# Changing a minibinder against a Clostridium botulinum Rha family regulator

The site on this Rha family transcriptional regulator from Clostridium botulinum posed a problem of mixed chemistry. A binder had to cover a helix bearing isoleucines and a glycine, satisfy an exposed strand edge, and accommodate a glutamate lying among basic side chains. All structures and outcomes here were computed, and none was tested in the laboratory.

Target sequence: MYKVSNSNRIAIGSIEVAGIVGKNHDKLLRDIRNYISQMKQANEESPNLESPINSNDYFIEGNYVNSQNKKQPCYKITKLGCEFIANKLTGVKGTAFTAVYTKKFNIRSKEIYK

Starting binder sequence: MYEEKVKKKEEKFEKFKEFLEKKGYKEIESLKKEGEDFRFILKRFEKEEDEKEIIEALRYFKDKDNLKDIAFMPEGGEDDEELLRKIVEEFLKQ

Predicted structure:
């Protein structure tokens, strides 16, 4: 999650999401890249969309550092991105992921009502 | 050899935790997920007055050639990547 002072969580890091769902991070990165490519293709092929799909509403590019101090790619996955990913999961795995990410986003949201 | 590599990574994972604690960070969350083919450990650290978060994650996969390295991630603040790299650099020089 990318932290902001006294405000809502805006994203969860893809390494954390991969761990929660039990998926290899490199595989999750490939999946996300495919989703982004499909969003781009949908924009090009769908003349009836009210507005173009913006992949940054779901998946924001980011980086992590490995134990050799080398910069590596990852994504910041927004609440919309987590919802998107959850819709690709079925059964217990989807239920578990949904419970975890909604809690992570909801905890920060409760502080706003004060 | 594989088991020795895992032990080395686990030792480094614990040493990074100790290093962060010396710098004033406190562990605020620990996540562990295990499956037949993988093991995932994540620890989240926060420094009290800075409200800066750092995540340390260790990932194993049953495929011996896919043992992944330790990942360090900045959480919070827009320009924390350089701080993270400095912290990791200092840790590695010990």
């Amino acid at each position: 999650m990318y932290k902001v002072s006294n405000s809502n969580r805006i994203a969860i890091g893809s390494i954390e999401v991969a761990g929660i769902v039990g998926k290899n991070h490199d595989k999750l990165l490939r999946d996300i890249r495919n989703y982004i490519s499909q969003m781009k293709q949908a924009n090009e092929e769908s003349p009836n969309l009210e507005s173009p799909i913006n992949s940054n509403d779901y998946f924001i590019e980011g980086n992590y550092v490995n134990s050799q101090n080398k910069k590596q790619p990852c994504y910041k996955i927004t609440k919309l991105g987590c919802e998107f990913i959850a819709n690709k999961l079925t059964g217990v795995k989807g239920t578990a992921f949904t419970a975890v990410y909604t809690k992570k986003f909801n905890i920060r949201s409760k502080e706003i009502y004060k | 050899m594989y088991e020795e590599k895992v032990k080395k990574k686990e030792e480094k994972f614990e040493k990074f935790k100790e290093f962060l604690e010396k710098k004033g960070y406190k562990e605020i969350e620990s996540l562990k997920k295990e499956g037949e083919d993988f093991r995932f450990i994540l620890k989240r650290f926060e420094k009290e007055e800075d409200e800066k978060e750092i995540i340390e994650a260790l990932r194993y996969f049953k495929d011996k050639d896919n043992l992944k390295d330790i990942a360090f991630m900045p959480e919070g603040g827009e320009d924390d990547e350089e701080l993270l790299r400095k912290i990791v650099e200092e840790f590695l020089k010990q």

The 94-residue binder laid its sheet across the target's I15, E16, G19 and I20. Its fourth strand paired with the backbone of target V65 and S67, and its second helix covered target V65 and N69. Each mutant was compared with the working design, the best found up to that point. All changes were in the binder.

## L42->K and F72->Y

The mutant with L42->K and F72->Y ranked far worse. On the second strand, K42 kept leucine's packing against target E16 and added a salt bridge, but brought positive charge near target K104. Y72 preserved the backbone hydrogen bond to target V65 and the surrounding packing. The lysine was therefore the likelier cause, perhaps because repulsion and the cost of shedding water outweighed its salt bridge.

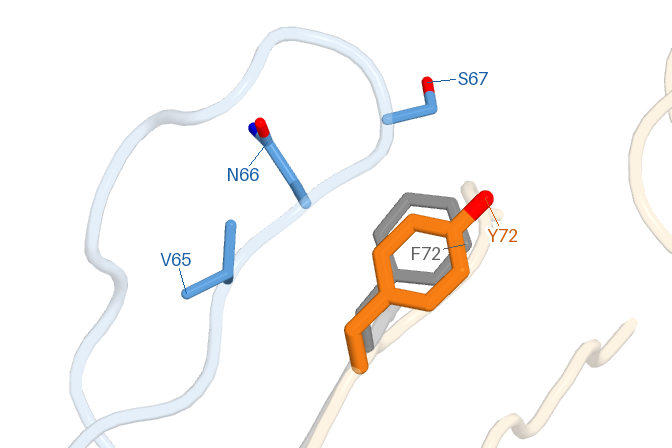
F72->Y beside target V65, N66 and S67, with the old side chain gray, the new one orange and target residues blue. The close-ups each come from a single predicted structure, whose polar contacts are dashed; the text follows the consensus of the predictions, so the two can differ.

## F40->Y and E75->I

F40->Y with E75->I was computed to be strongly unfavorable. F40, on the second strand, had covered target I15 and G19, whereas tyrosine held only G19. Loop residue I75 traded a repulsion from target E16 for packing on I15, an apparent gain. The tyrosine hydroxyl may have suited this nonpolar patch poorly, though either change could have been responsible.

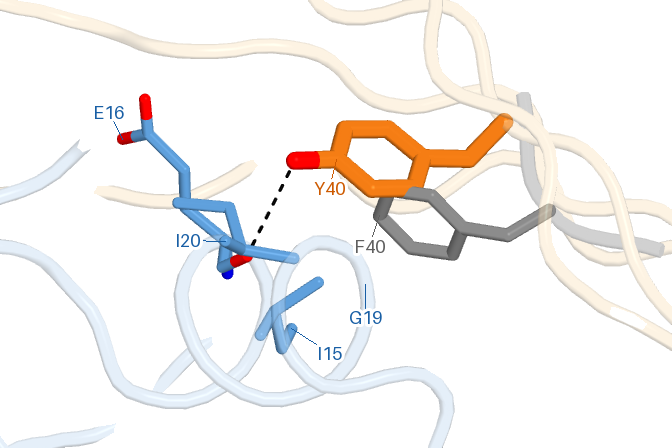
F40->Y with target I15, E16, G19 and I20.

## D65->E and R85->S

D65->E and R85->S left the ranking about level, and neither was kept. Binder loop position 65 made no lasting contact with either side chain. On the second helix, serine replaced arginine's hydrogen bond to the backbone of target N69 with its own bonding to that residue, suggesting that a small polar group could suffice.

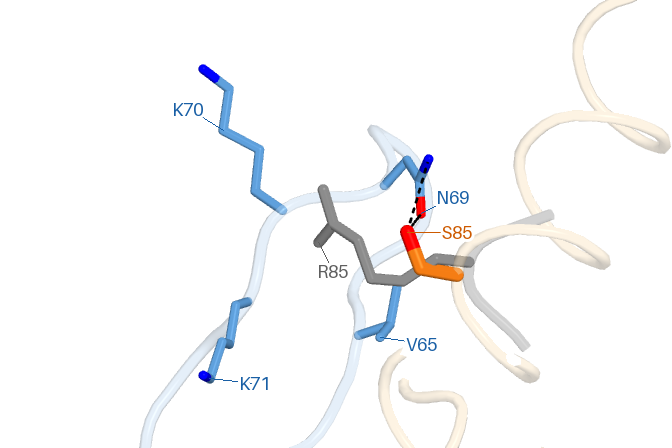
R85->S with target V65, N69, K70 and K71.

## K12->Q, L42->K and P74->A

Together, K12->Q, L42->K and P74->A were predicted to make the binder bind much more weakly. Positions 12 and 74 gave up only glancing contacts. K42 again paired with target E16 close to K104, and the binder shifted, losing its E29 salt bridge to target K104 and its K33 hydrogen bond to the backbone of target I20. One new ion pair had come at the apparent expense of established contacts.

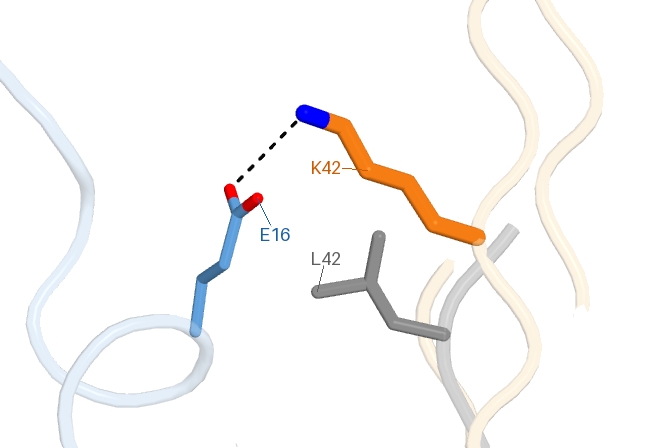
L42->K beside target E16.

## R44->Y, I55->L and E75->M

The combination of R44->Y, I55->L and E75->M was far inferior by the score. No reliable binding arrangement emerged, so the new contacts could not be read. R44 had formed a salt bridge from the second strand to target E16, while I55 only grazed that glutamate and E75 lay unfavorably near it. Losing the bridge was a plausible cause, but an unproven one.

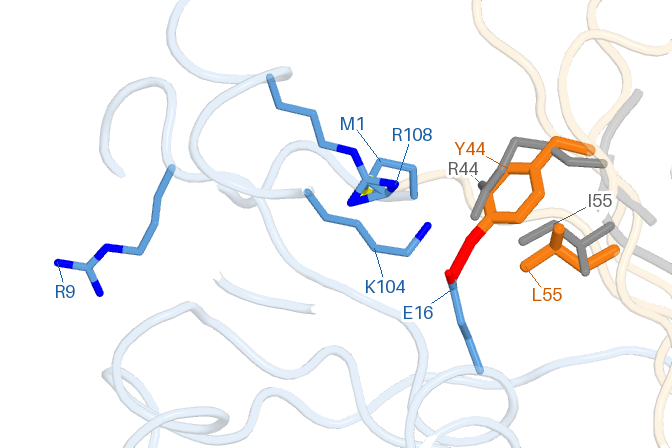
R44->Y and I55->L with target R9, E16, K104 and R108.

## F72->H, P74->E and E75->N

F72->H, P74->E and E75->N were expected to hurt greatly. E74 gained a salt bridge to target R9 and N75 a hydrogen bond to target N6, but the binder moved. H72 lay against target Y64, and the backbone bonds from binder positions 72 and 70 to target V65 and S67 disappeared. Peripheral polar contacts seemed a poor exchange for strand pairing.

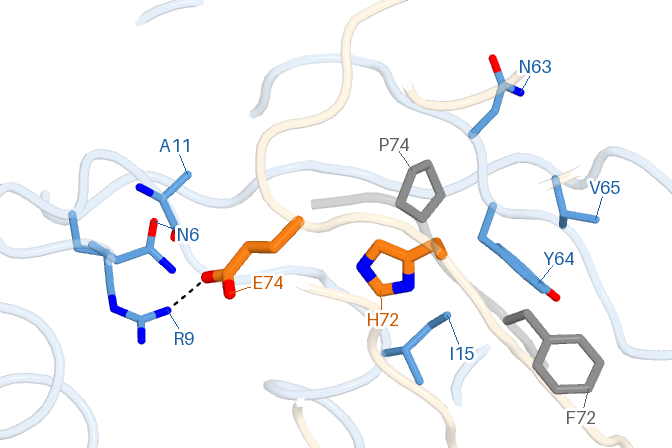
F72->H and P74->E with target R9, N63, Y64 and V65, the old binder laid onto the new pose.

## L42->Y, E51->M and L92->F

With L42->Y, E51->M and L92->F, the design ranked far worse, and the model could not place it with confidence. L42 had rested on target E16, and L92, on the second helix, against target S67, Q68 and N69. E51 had only brushed target K3. Aromatic rings may have been too bulky for either leucine site, but there were no dependable contacts to show it.

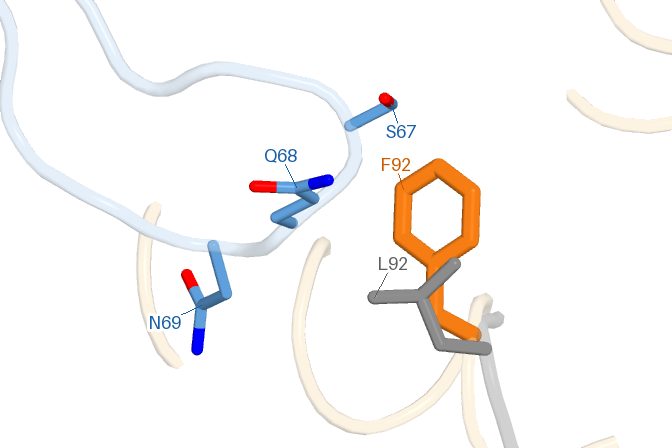
L92->F with target S67, Q68 and N69.

## A71->R and E75->Q

A71->R plus E75->Q was computed to be unfavorable. On the fourth strand, arginine kept alanine's contact with target Y64, reached I15 and hydrogen-bonded to H25. Q75 removed a repulsion but touched nothing steadily. Meanwhile binder R59 left target I15, and F72 and L92 left target S67, so the long arginine may have disturbed its neighbors' fit.

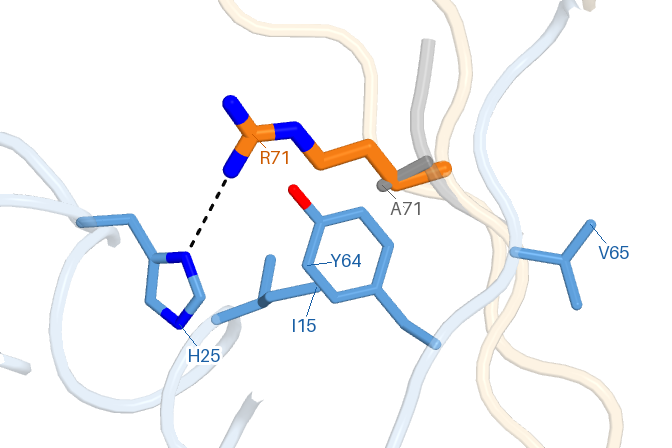
A71->R with target I15, H25, Y64 and V65.

## L58->M and P74->A

The mutant carrying L58->M and P74->A ranked better and became the working design. Neither new side chain touched the target steadily, although binder E81 gained a salt bridge to target K76. Replacing proline restores a backbone NH and might have relaxed the fourth strand, but the contacts did not clearly explain the gain or assign it to either change.

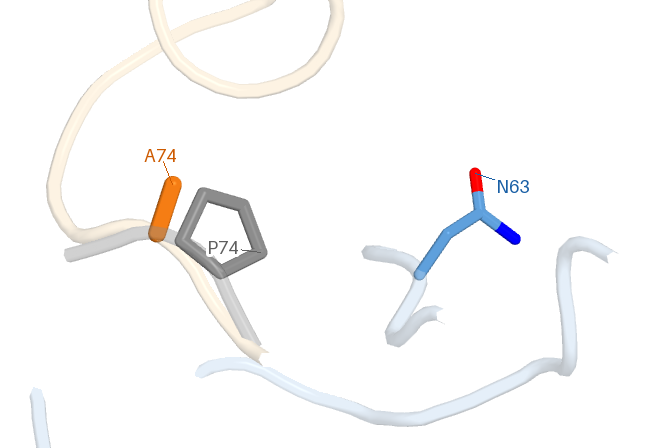
P74->A near target N63.

## F40->Y and E89->K

F40->Y with E89->K was inferior by the score. The ring at position 40 still lay on target G19, and helix position 89 still only skimmed target N69. A separate salt bridge, from binder E46 to target K110, was lost. The local contacts explained little, although tyrosine at 40 had again accompanied a decline.

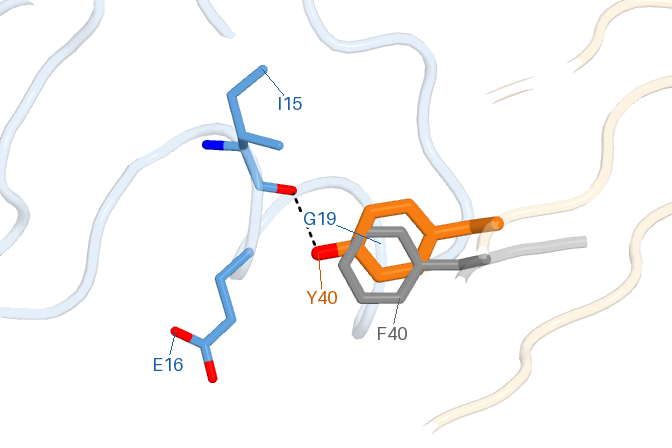
F40->Y with target I15, E16 and G19.

## F61->L and D69->T

F61->L and D69->T were expected to hurt. On the third strand, leucine no longer reached target N24. T69 kept a hydrogen bond to target S67 and packed on N66, but lacked aspartate's bond to the S67 backbone. The binder shifted and let go of target K76. Both changes had removed contacts, and both may have loosened the fit.

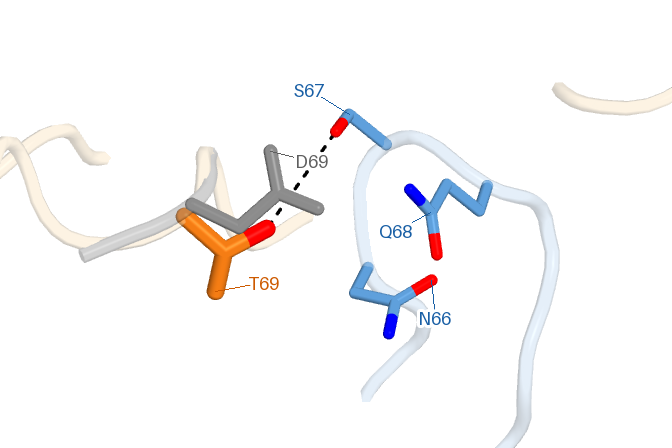
D69->T with target N66, S67 and Q68.

## L42->K, D65->E and M73->E

Combining L42->K, D65->E and M73->E gave much weaker predicted binding. On the fourth strand, M73 had spanned target I15 and Y64, while glutamate held only Y64 and put charge on a nonpolar patch. The binder moved, and K42 paired with target E16 near R9 and K104 as binder R44 lost its own bridge to E16. The lysine seemed to replace a salt bridge rather than add one. E65 stayed clear of the target.

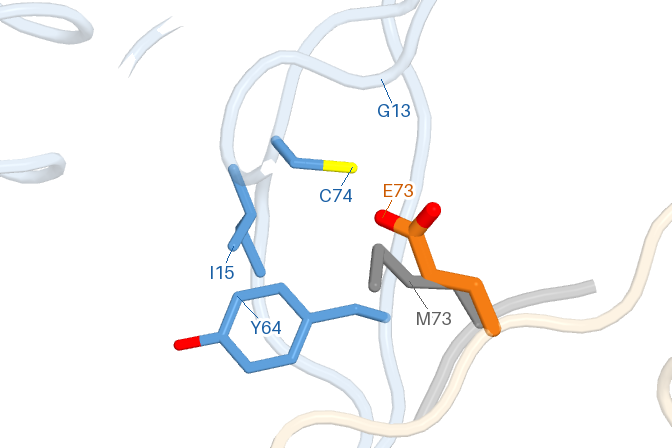
M73->E with target G13, I15, Y64 and C74.

## K9->L, E29->W and D69->H

K9->L, E29->W and D69->H ranked far worse, with no trustworthy pose. K9, on the first helix, had hardly met the target. E29, on the first strand, had formed a salt bridge to target K104, and D69 had hydrogen-bonded to target S67. Replacing these acids with rings was the more likely source of trouble.

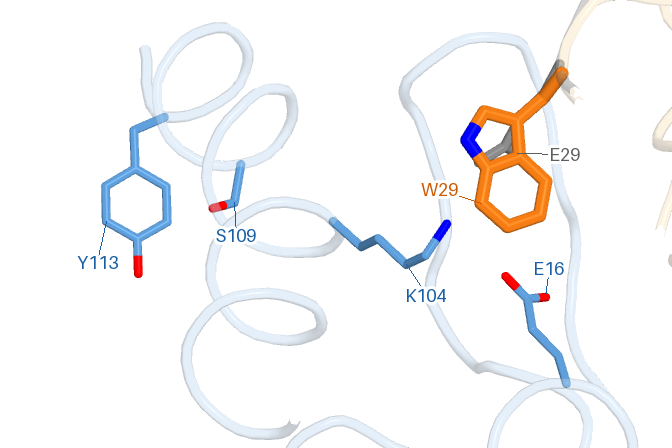
E29->W with target E16, K104, S109 and Y113.

## K9->L, L31->F and L67->D

The set K9->L, L31->F and L67->D was computed to be favorable, and all three joined L58->M and P74->A in the working design. On the first strand, L31 had scarcely reached target I20, whereas the larger phenylalanine packed against it. L9 made no steady contact, and loop residue D67 only grazed target N24. Better nonpolar coverage of I20 was the clearest explanation, although F31 was never tested alone.

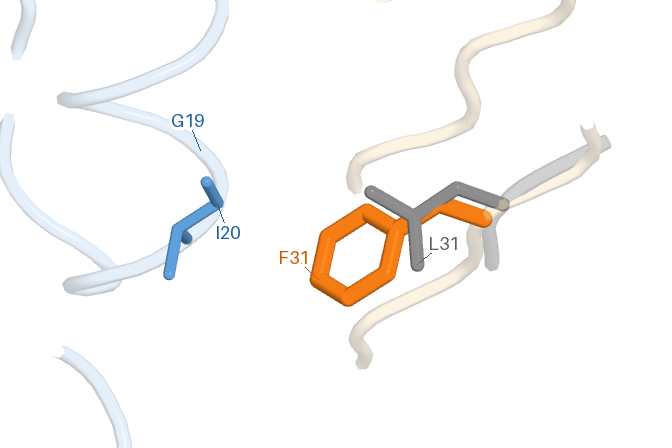
L31->F with target G19 and I20.

## F31->T, K33->L and F72->H

F31->T, K33->L and F72->H were expected to hurt severely. The short T31 left target I20, and L33 packed there but could not make lysine's hydrogen bond to its backbone. H72 retained the backbone bond to target V65 but lost the packing on V65 and N66, and the binder shifted. Smaller, more polar residues had replaced two phenylalanines, probably weakening both patches.

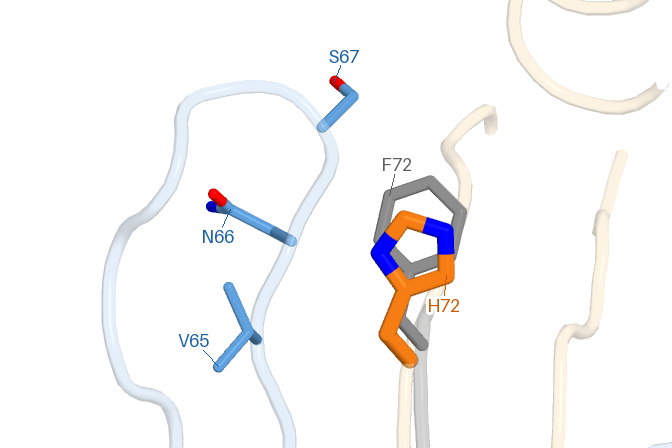
F72->H with target V65, N66 and S67.

## E29->K, E48->W and L92->R

The mutant with E29->K, E48->W and L92->R was predicted to bind more weakly. K29 lost the salt bridge to target K104, and loop residue W48 stayed away from the target. R92 exchanged packing on target N69 for contact with Q68 and a hydrogen bond to the S67 backbone. The binder's contacts with target K76 also vanished. The charge reversal at 29 plausibly contributed, even though it ended a repulsion from target E16.

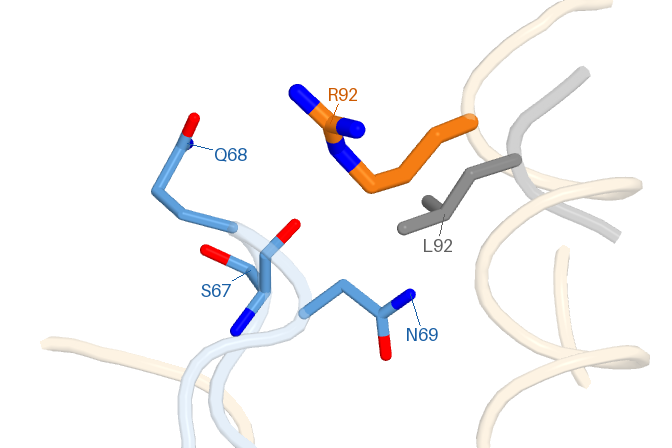
L92->R with target S67, Q68 and N69.

## F72->Y and R85->S

F72->Y with R85->S ranked about the same and was not adopted. Tyrosine reproduced phenylalanine's backbone bond and packing at target V65 and N66. Serine gave up arginine's packing on target K71, while binder E81 switched its salt bridge from target K76 to K71. This edge of the interface appeared adaptable.

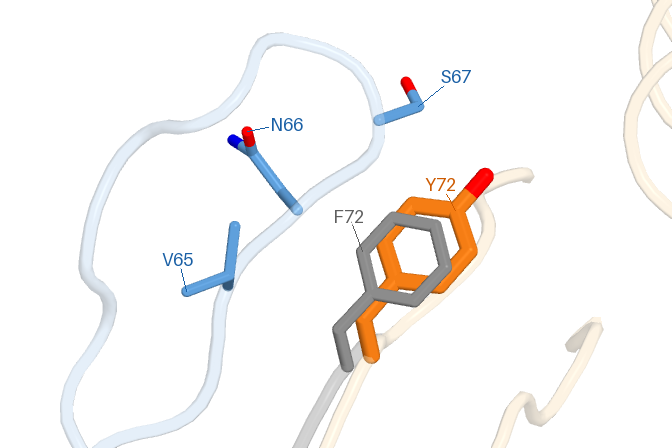
F72->Y beside target V65, N66 and S67.

## K12->Q and F72->Y

K12->Q with F72->Y was computed to be roughly neutral and was not kept. Q12 turned a faint contact with target S67 into packing and a hydrogen bond to its backbone, with no evident benefit. Y72 again matched phenylalanine. Its tolerance here strengthened the inference that L42->K had caused the first mutant's decline.

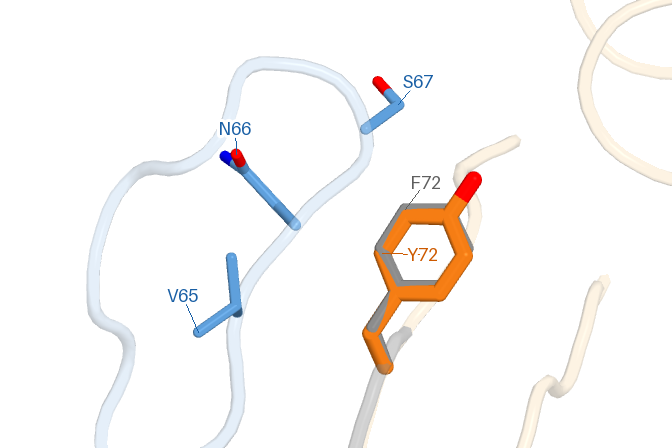
F72->Y against target V65, N66 and S67.

## What the predictions favor at this site

The best design overall carried K9->L, L31->F, L58->M, L67->D and P74->A. It ranked better than the starting binder, and its interface was predicted with confidence.

Final binder sequence: MYEEKVKKLEEKFEKFKEFLEKKGYKEIESFKKEGEDFRFILKRFEKEEDEKEIIEAMRYFKDKDNDKDIAFMAEGGEDDEELLRKIVEEFLKQ

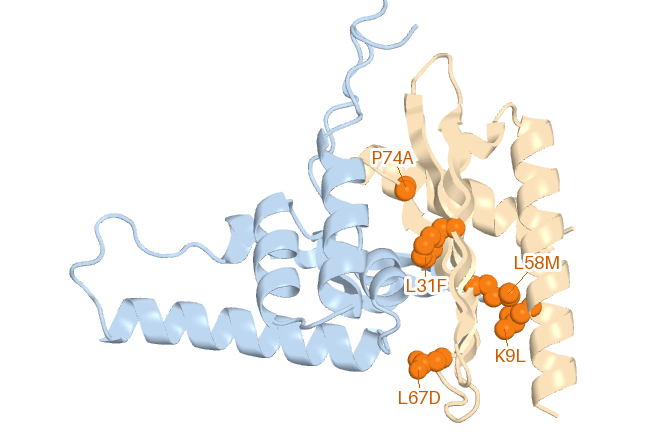
The whole final complex, with the target pale blue, the binder pale orange and side chains that differ from the start as orange spheres.

Because changes came in groups, preferences at single positions remained inferences. Over the target's helix, the predictions favored nonpolar coverage: binder F31 on target I20, F40 on target I15 and G19, and A71 and M73 on target I15 and Y64. Mutants with tyrosine at 40, arginine at 71 or glutamate at 73 all ranked worse.

Along the target's strand, they favored intact backbone pairing from binder positions 70 and 72, with phenylalanine or tyrosine at 72 rather than histidine. Aspartate at 69 suited target S67, and a large ring at 61 reached target N24. Binder positions 12, 65 and 85 tolerated the polar substitutions tried.

Around the charged patch, they favored keeping binder E29 for target K104 and R44 for target E16, with leucine at 42. Every mutant with lysine or tyrosine at 42 ranked far worse, and replacing E75 never helped. Above all, the predictions argued against adding a salt bridge or hydrogen bond at the cost of existing packing or strand pairing.